Designing a nanobody against UPF0102 protein SAMN05216518_1239

The target, UPF0102 protein SAMN05216518_1239 from Bacteroidota (possibly one domain of it): MAEHNRIGNEGEDAAVDYLVRLGYDILHRNWRFGHYELDIVAYDPDDKKVAVIEVKTRSTIDFGNPEDAVTEGKIRRIVSATDAYINEYDVDEDVRFDVMSVVKSSDSGWKICHIKDAFFPPLWE

The starting nanobody, numbered sequentially along its chain: EVQLVESGGGLVQAGGSLRLSCAASGSPSRIISRRWYRQAPGKQRELVASISDRGVTIYVDSVKGRFTISRDNAENTLYLQMNSLKPEDTAVYYCWDRVKNKGIGEYWGQGTQVTVSS

All structures and binding outcomes here come from computer predictions, not from measurements.

What happens when the nanobody's Arg54 changes to Lys and Asn101 to Asp? The calculation strongly disfavors the pair. Arg54, in CDR2, lies against the target's Leu27, His28 and Tyr89 and hydrogen bonds to Tyr85. Lys keeps the charge but reaches only His28 and Tyr89, and the binder's Ser52 also loses its packing on Leu27. Position 101 makes no lasting contact either way, so the thinner CDR2 interface is a plausible cause.

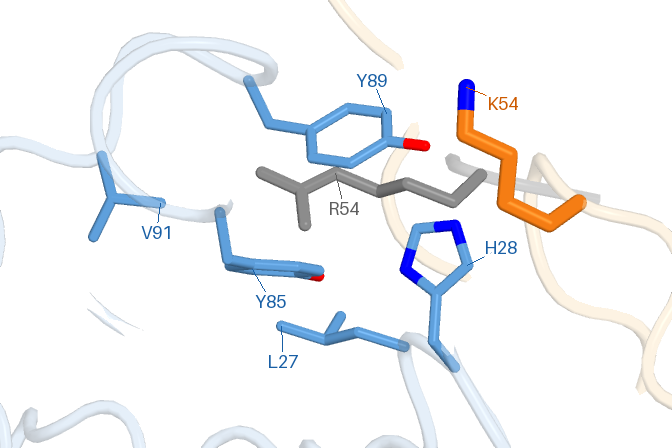
Arg54 to Lys near target Leu27, His28, Tyr85 and Tyr89, with the old side chain gray, the new one orange and target residues blue. In every panel, a dashed line is a polar contact in that particular model; some don't hold up in repeat predictions, and the text doesn't count them.

How does the binder fare with Val56 to Trp and Ile58 to Leu? This trial is heavily disfavored. In the baseline, the best design so far, both CDR2 residues rest on the target's Ile26, and Val56 also meets Leu27 and His28. The variant has no reliable modelled position, perhaps because Trp is too bulky to lie along this strand.

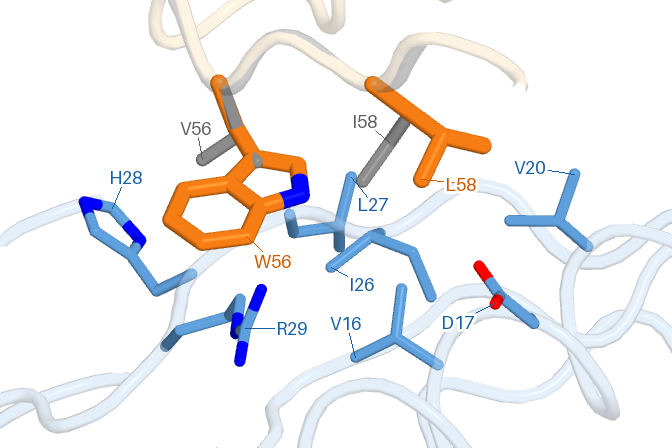
Val56 to Trp and Ile58 to Leu, overlaid on the baseline pose near target Ile26, Leu27 and His28.

What follows from the binder mutations Arg30 to Leu, Ser33 to Ala and Arg54 to Gly? They are disfavored by a wide margin, and the complex becomes uncertain. Leu cannot form Arg30's salt bridge to target Glu93, Ala lacks the hydroxyl that bonds to Asp25, and Gly has no side chain to cover Leu27, His28 and Tyr89. Their separate costs are unknown.

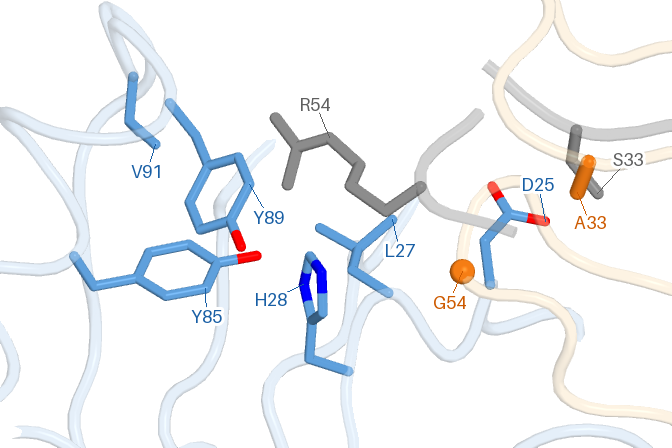
Arg54 to Gly and Ser33 to Ala, with target Asp25, Leu27, His28 and Tyr89.

What about Arg54 to Phe, Thr57 to Pro and Gly103 to Asp in the nanobody? The calculation is essentially indifferent, so the baseline stays. Phe covers the target's Leu27, His28 and Tyr89 as Arg does, without the hydrogen bond to Tyr85, suggesting that packing can serve here in place of charge. Positions 57 and 103 have no stable contact before or after, while the binder's Val56 slips off target Ile26.

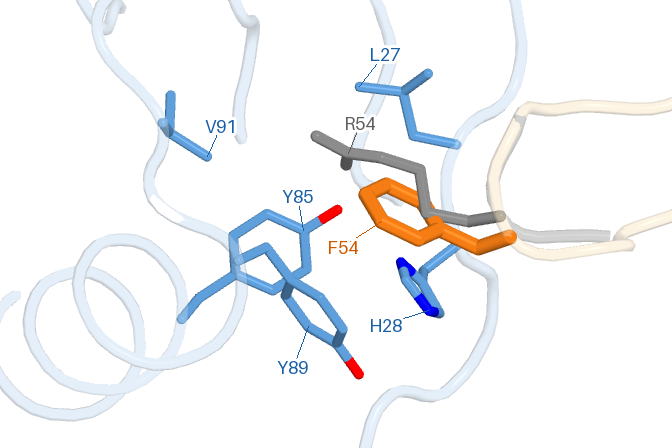
Arg54 to Phe beside target Leu27, His28, Tyr85 and Tyr89.

How does the binder respond to Ser52 to Phe, Arg98 to Leu and Lys100 to Arg? The set is strongly disfavored, with no dependable binding geometry. Ser52 normally bonds to the backbone of target Ile26, where a ring may not fit. In CDR3, Arg98 pairs with target Asp25, which Leu cannot do. Arg100 preserves the charge that Lys100 offers Asp92 and Glu93, making it the less likely culprit.

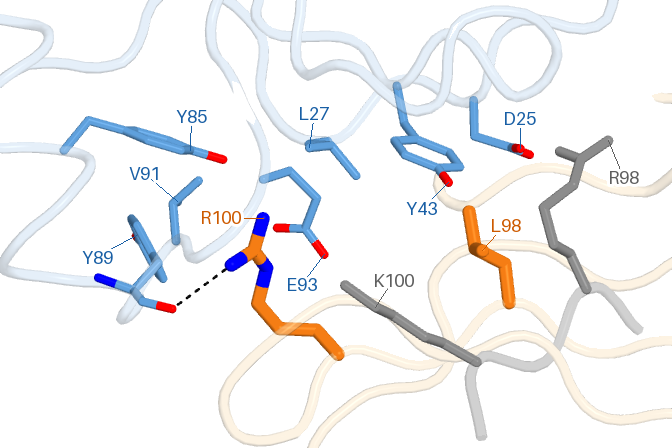
Arg98 to Leu and Lys100 to Arg, with target Asp25, Tyr43 and Glu93.

What comes of Ser33 to Gln and Val56 to Leu in the binder? The calculation disfavors them. Gln trades serine's hydrogen bond to target Asp25 for one to the Ile26 backbone, and Leu extends the packing at position 56 to Arg29. The binder's Arg35 also gains a bond to the backbone of target Tyr24. These added contacts do not explain the decline.

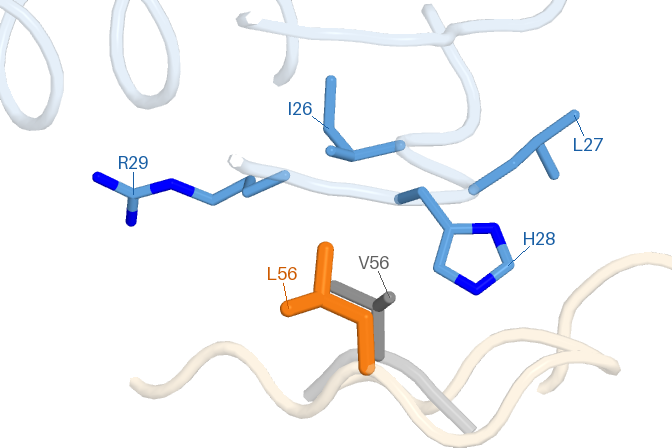
Val56 to Leu along target Ile26, Leu27, His28 and Arg29.

Where do the binder mutations Arg54 to Phe and Ile104 to Val lead? They are favored and become the baseline. Phe again sits against the target's Leu27, His28 and Tyr89, a largely aromatic patch that suits a ring. Val104 settles onto target Tyr43, which Ile only grazes, though the binder's Ser52 loses its packing on Leu27. Phe54 with other partners made little difference, so it cannot take sole credit.

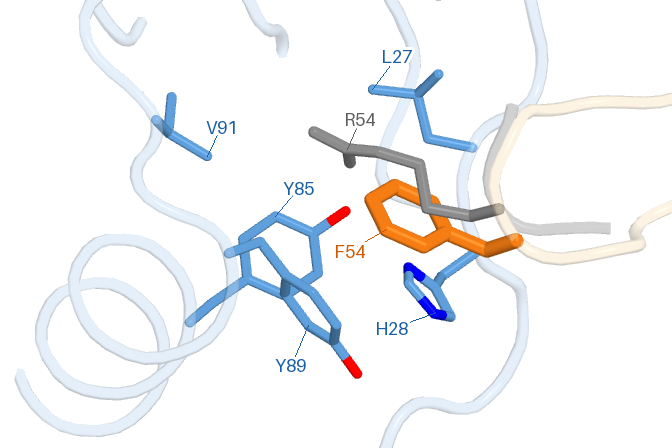
Arg54 to Phe among target Leu27, His28, Tyr85 and Tyr89.

What do Arg30 to Gly and Ser33 to Ile do in the binder's CDR1? Both together are sharply disfavored. Gly gives up the salt bridge to target Glu93, and Ile touches Asp25 without hydrogen bonding to it. The binder's Arg35 also loses its bond to the backbone of target Gly23. Lost charge pairing and a bulkier residue at 33 may both contribute.

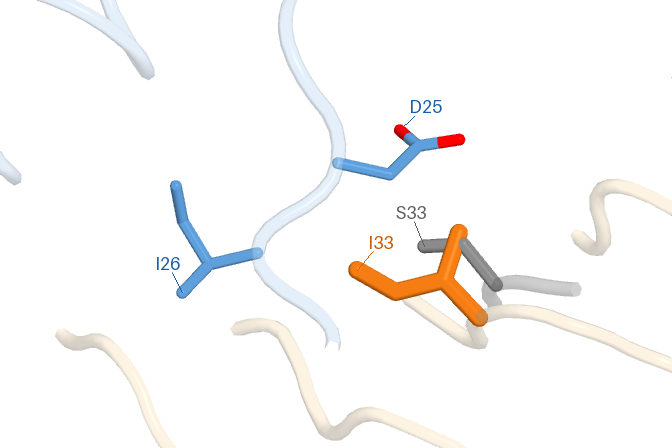
Ser33 to Ile next to target Asp25 and Ile26.

How do the nanobody's Ser52 to Pro and Lys100 to Asp turn out? The calculation disfavors them greatly and finds no convincing complex. Ser52 in this baseline bonds to the backbone of target Leu27, and Pro has no hydrogen bond donor. Asp100 replaces salt bridges to target Asp92 and Glu93 with a negative charge that would probably repel them.

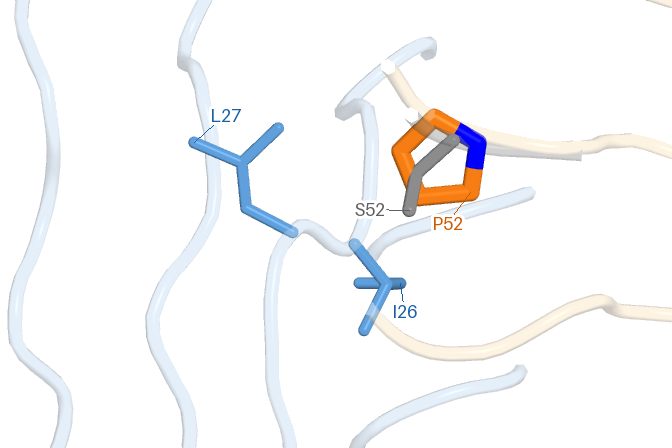
Ser52 to Pro beside target Ile26 and Leu27.

What if the binder takes Arg30 to Tyr, Ser33 to Phe and Arg98 to Asp? This trial is strongly disfavored, and its placement is unresolved. The arginines pair with the target's Glu93 and Asp25 respectively, and neither replacement can do so. Asp25 would instead face a like charge and a large ring, a likely mismatch.

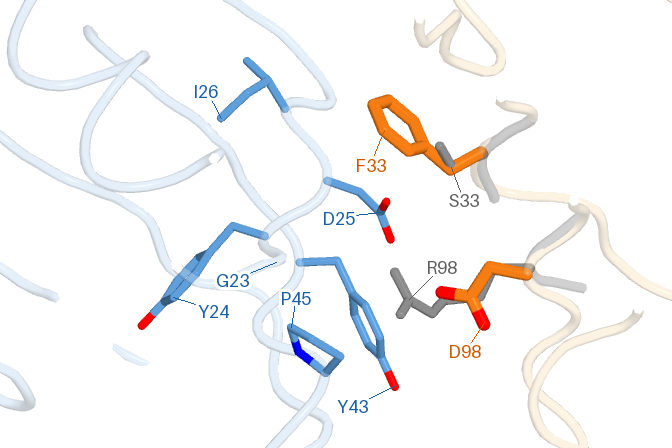
Arg98 to Asp and Ser33 to Phe, overlaid on the baseline pose near target Asp25, Tyr43 and Pro45.

What is the effect of Pro28 to Ile, Val56 to Thr and Thr57 to Ile in the binder? The calculation favors them, and all are carried forward. Thr56 keeps valine's packing on target Ile26 and loses His28, but adds a hydrogen bond to the Leu27 backbone. The binder's Ser52 also packs against Leu27 again. A valine-sized residue with a hydroxyl seems suited to this strand edge, although positions 28 and 57, without steady contacts, could help indirectly.

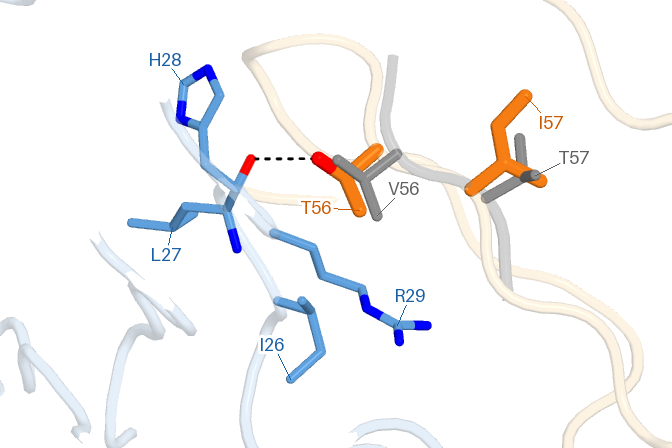
Val56 to Thr and Thr57 to Ile, with target Ile26, Leu27, His28 and Arg29.

How are Ser52 to Tyr, Phe54 to Leu and Thr56 to Lys received in the binder's CDR2? They are heavily disfavored, leaving no trustworthy model of the complex. Ser52 and Thr56 both bond to the backbone of target Leu27, and longer side chains probably cannot sit so close. Leu54 also removes the ring that lies against His28 and Tyr89.

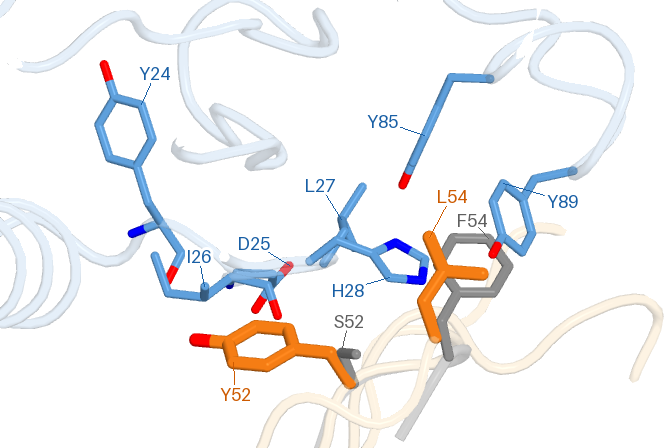
Phe54 to Leu and Ser52 to Tyr, overlaid on the baseline pose near target Leu27, His28 and Tyr89.

What happens with the binder mutations Ile28 to Pro, Thr56 to Val and Val104 to Ile? These returns to starting residues are disfavored. Val56 spreads over target Ile26 through Arg29 but lacks the backbone hydrogen bond, and the binder's Ser52 and Ile58 lose their packing on that stretch. Ile104 now rests on target Tyr43 where Val only brushes it, so that contact is a poor guide. The result fits a useful hydroxyl at 56 without isolating it.

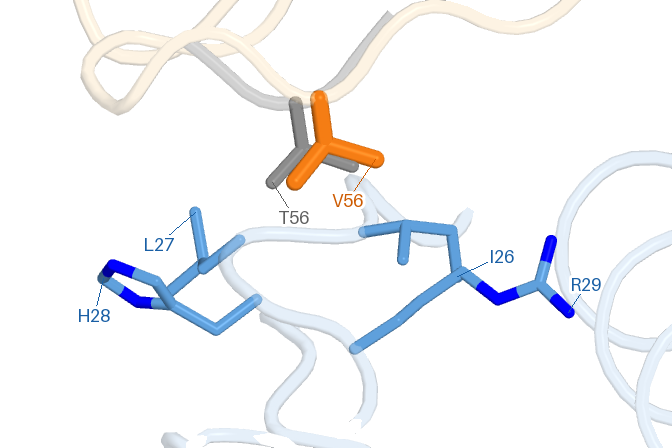
Thr56 to Val along target Ile26, Leu27, His28 and Arg29.

How does the nanobody do with Arg35 to Asp, Thr56 to Leu and Val104 to Ile? The calculation strongly disfavors the variant and cannot place it with confidence. Arg35 bonds to the backbone of target Gly23 and forms a salt bridge with Asp25, which Asp would be expected to repel. Leu56 also forfeits threonine's bond to the target's Leu27 backbone.

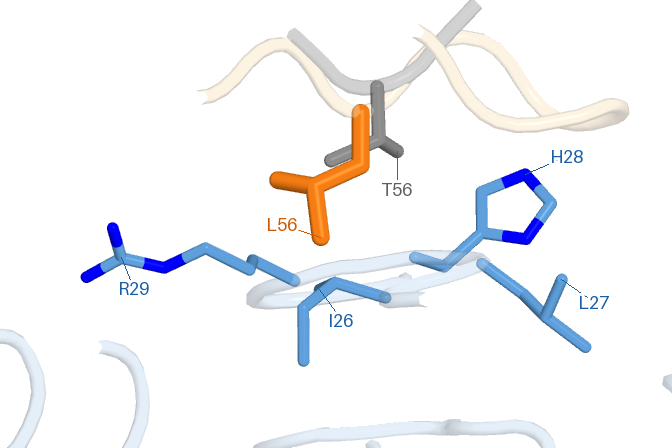
Thr56 to Leu, overlaid on the baseline pose near target Ile26, Leu27 and His28.

What results from Ser33 to Ala, Asp53 to Glu and Gly103 to Asp in the binder? The combination is favored and becomes the baseline. Ala33 stays against target Asp25 without serine's hydrogen bond, so small size may matter more here than polarity. Glu53 just reaches target Leu27, and Asp103 makes no lasting contact. The binder's Arg30 adds a salt bridge to target Asp92, a possible benefit that cannot be traced to any one mutation.

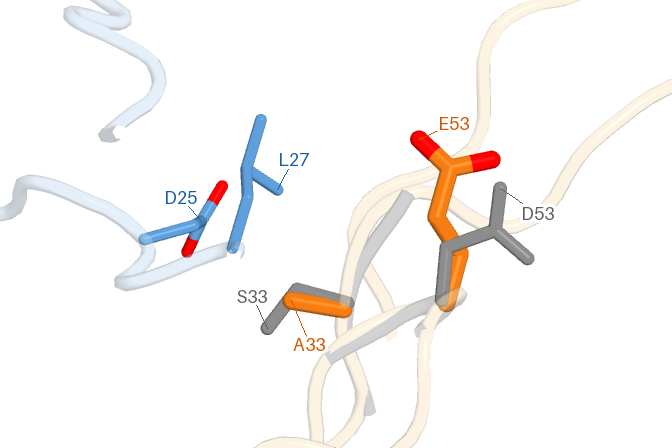
Ser33 to Ala and Asp53 to Glu, with target Asp25 and Leu27.

What about the binder mutations Ile58 to Trp and Arg98 to Trp? The pair is greatly disfavored. Trp58 keeps target Val20 and bonds to Asp17 but leaves Ile26, while the binder's Asp61 ends up near the like charge of Asp17. Trp98 touches target Asp25 and Tyr43 but loses the salt bridge and Pro45. The binder's Arg30 also parts from Asp92 and Glu93, so the rings appear to cost charge pairing across the site.

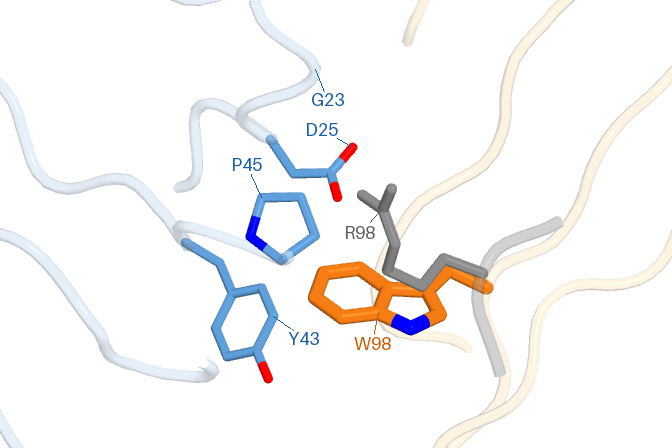
Arg98 to Trp near target Gly23, Asp25, Tyr43 and Pro45.

The best design overall carries Ile28, Ala33, Glu53, Phe54, Thr56, Ile57, Asp103 and Val104. The calculation strongly favors it over the start and models its interface confidently.

Its sequence: EVQLVESGGGLVQAGGSLRLSCAASGSISRIIARRWYRQAPGKQRELVASISEFGTIIYVDSVKGRFTISRDNAENTLYLQMNSLKPEDTAVYYCWDRVKNKDVGEYWGQGTQVTVSS

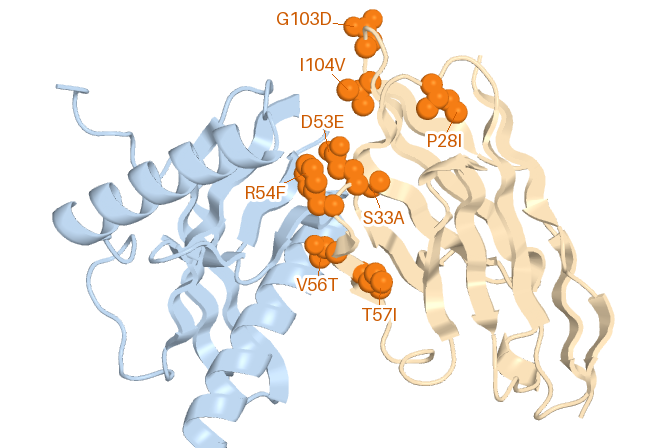
The final complex, with the target pale blue, the binder pale orange and side chains that differ from the start as orange spheres.

For this target, the predictions favor positive charge facing its acidic residues: the binder's Arg35 and Arg98 at Asp25, and Arg30 and Lys100 at Asp92 and Glu93. They also favor a close fit along the target strand from Asp25 to His28, with a small residue at binder position 33 and the compact hydroxyl residues Ser52 and Thr56 bonding to the Leu27 backbone. Nonpolar packing completes the interface, with binder Phe54 on Leu27, His28 and Tyr89, Ile58 on Val20 and Ile26, and Ile32 on Tyr43.

Since every trial combines mutations, these preferences are inferences. The predictions argue against removing or reversing the positive charges at binder positions 30, 35, 98 and 100, and against larger side chains at 33, 52, 56 and 58, even where they add contacts.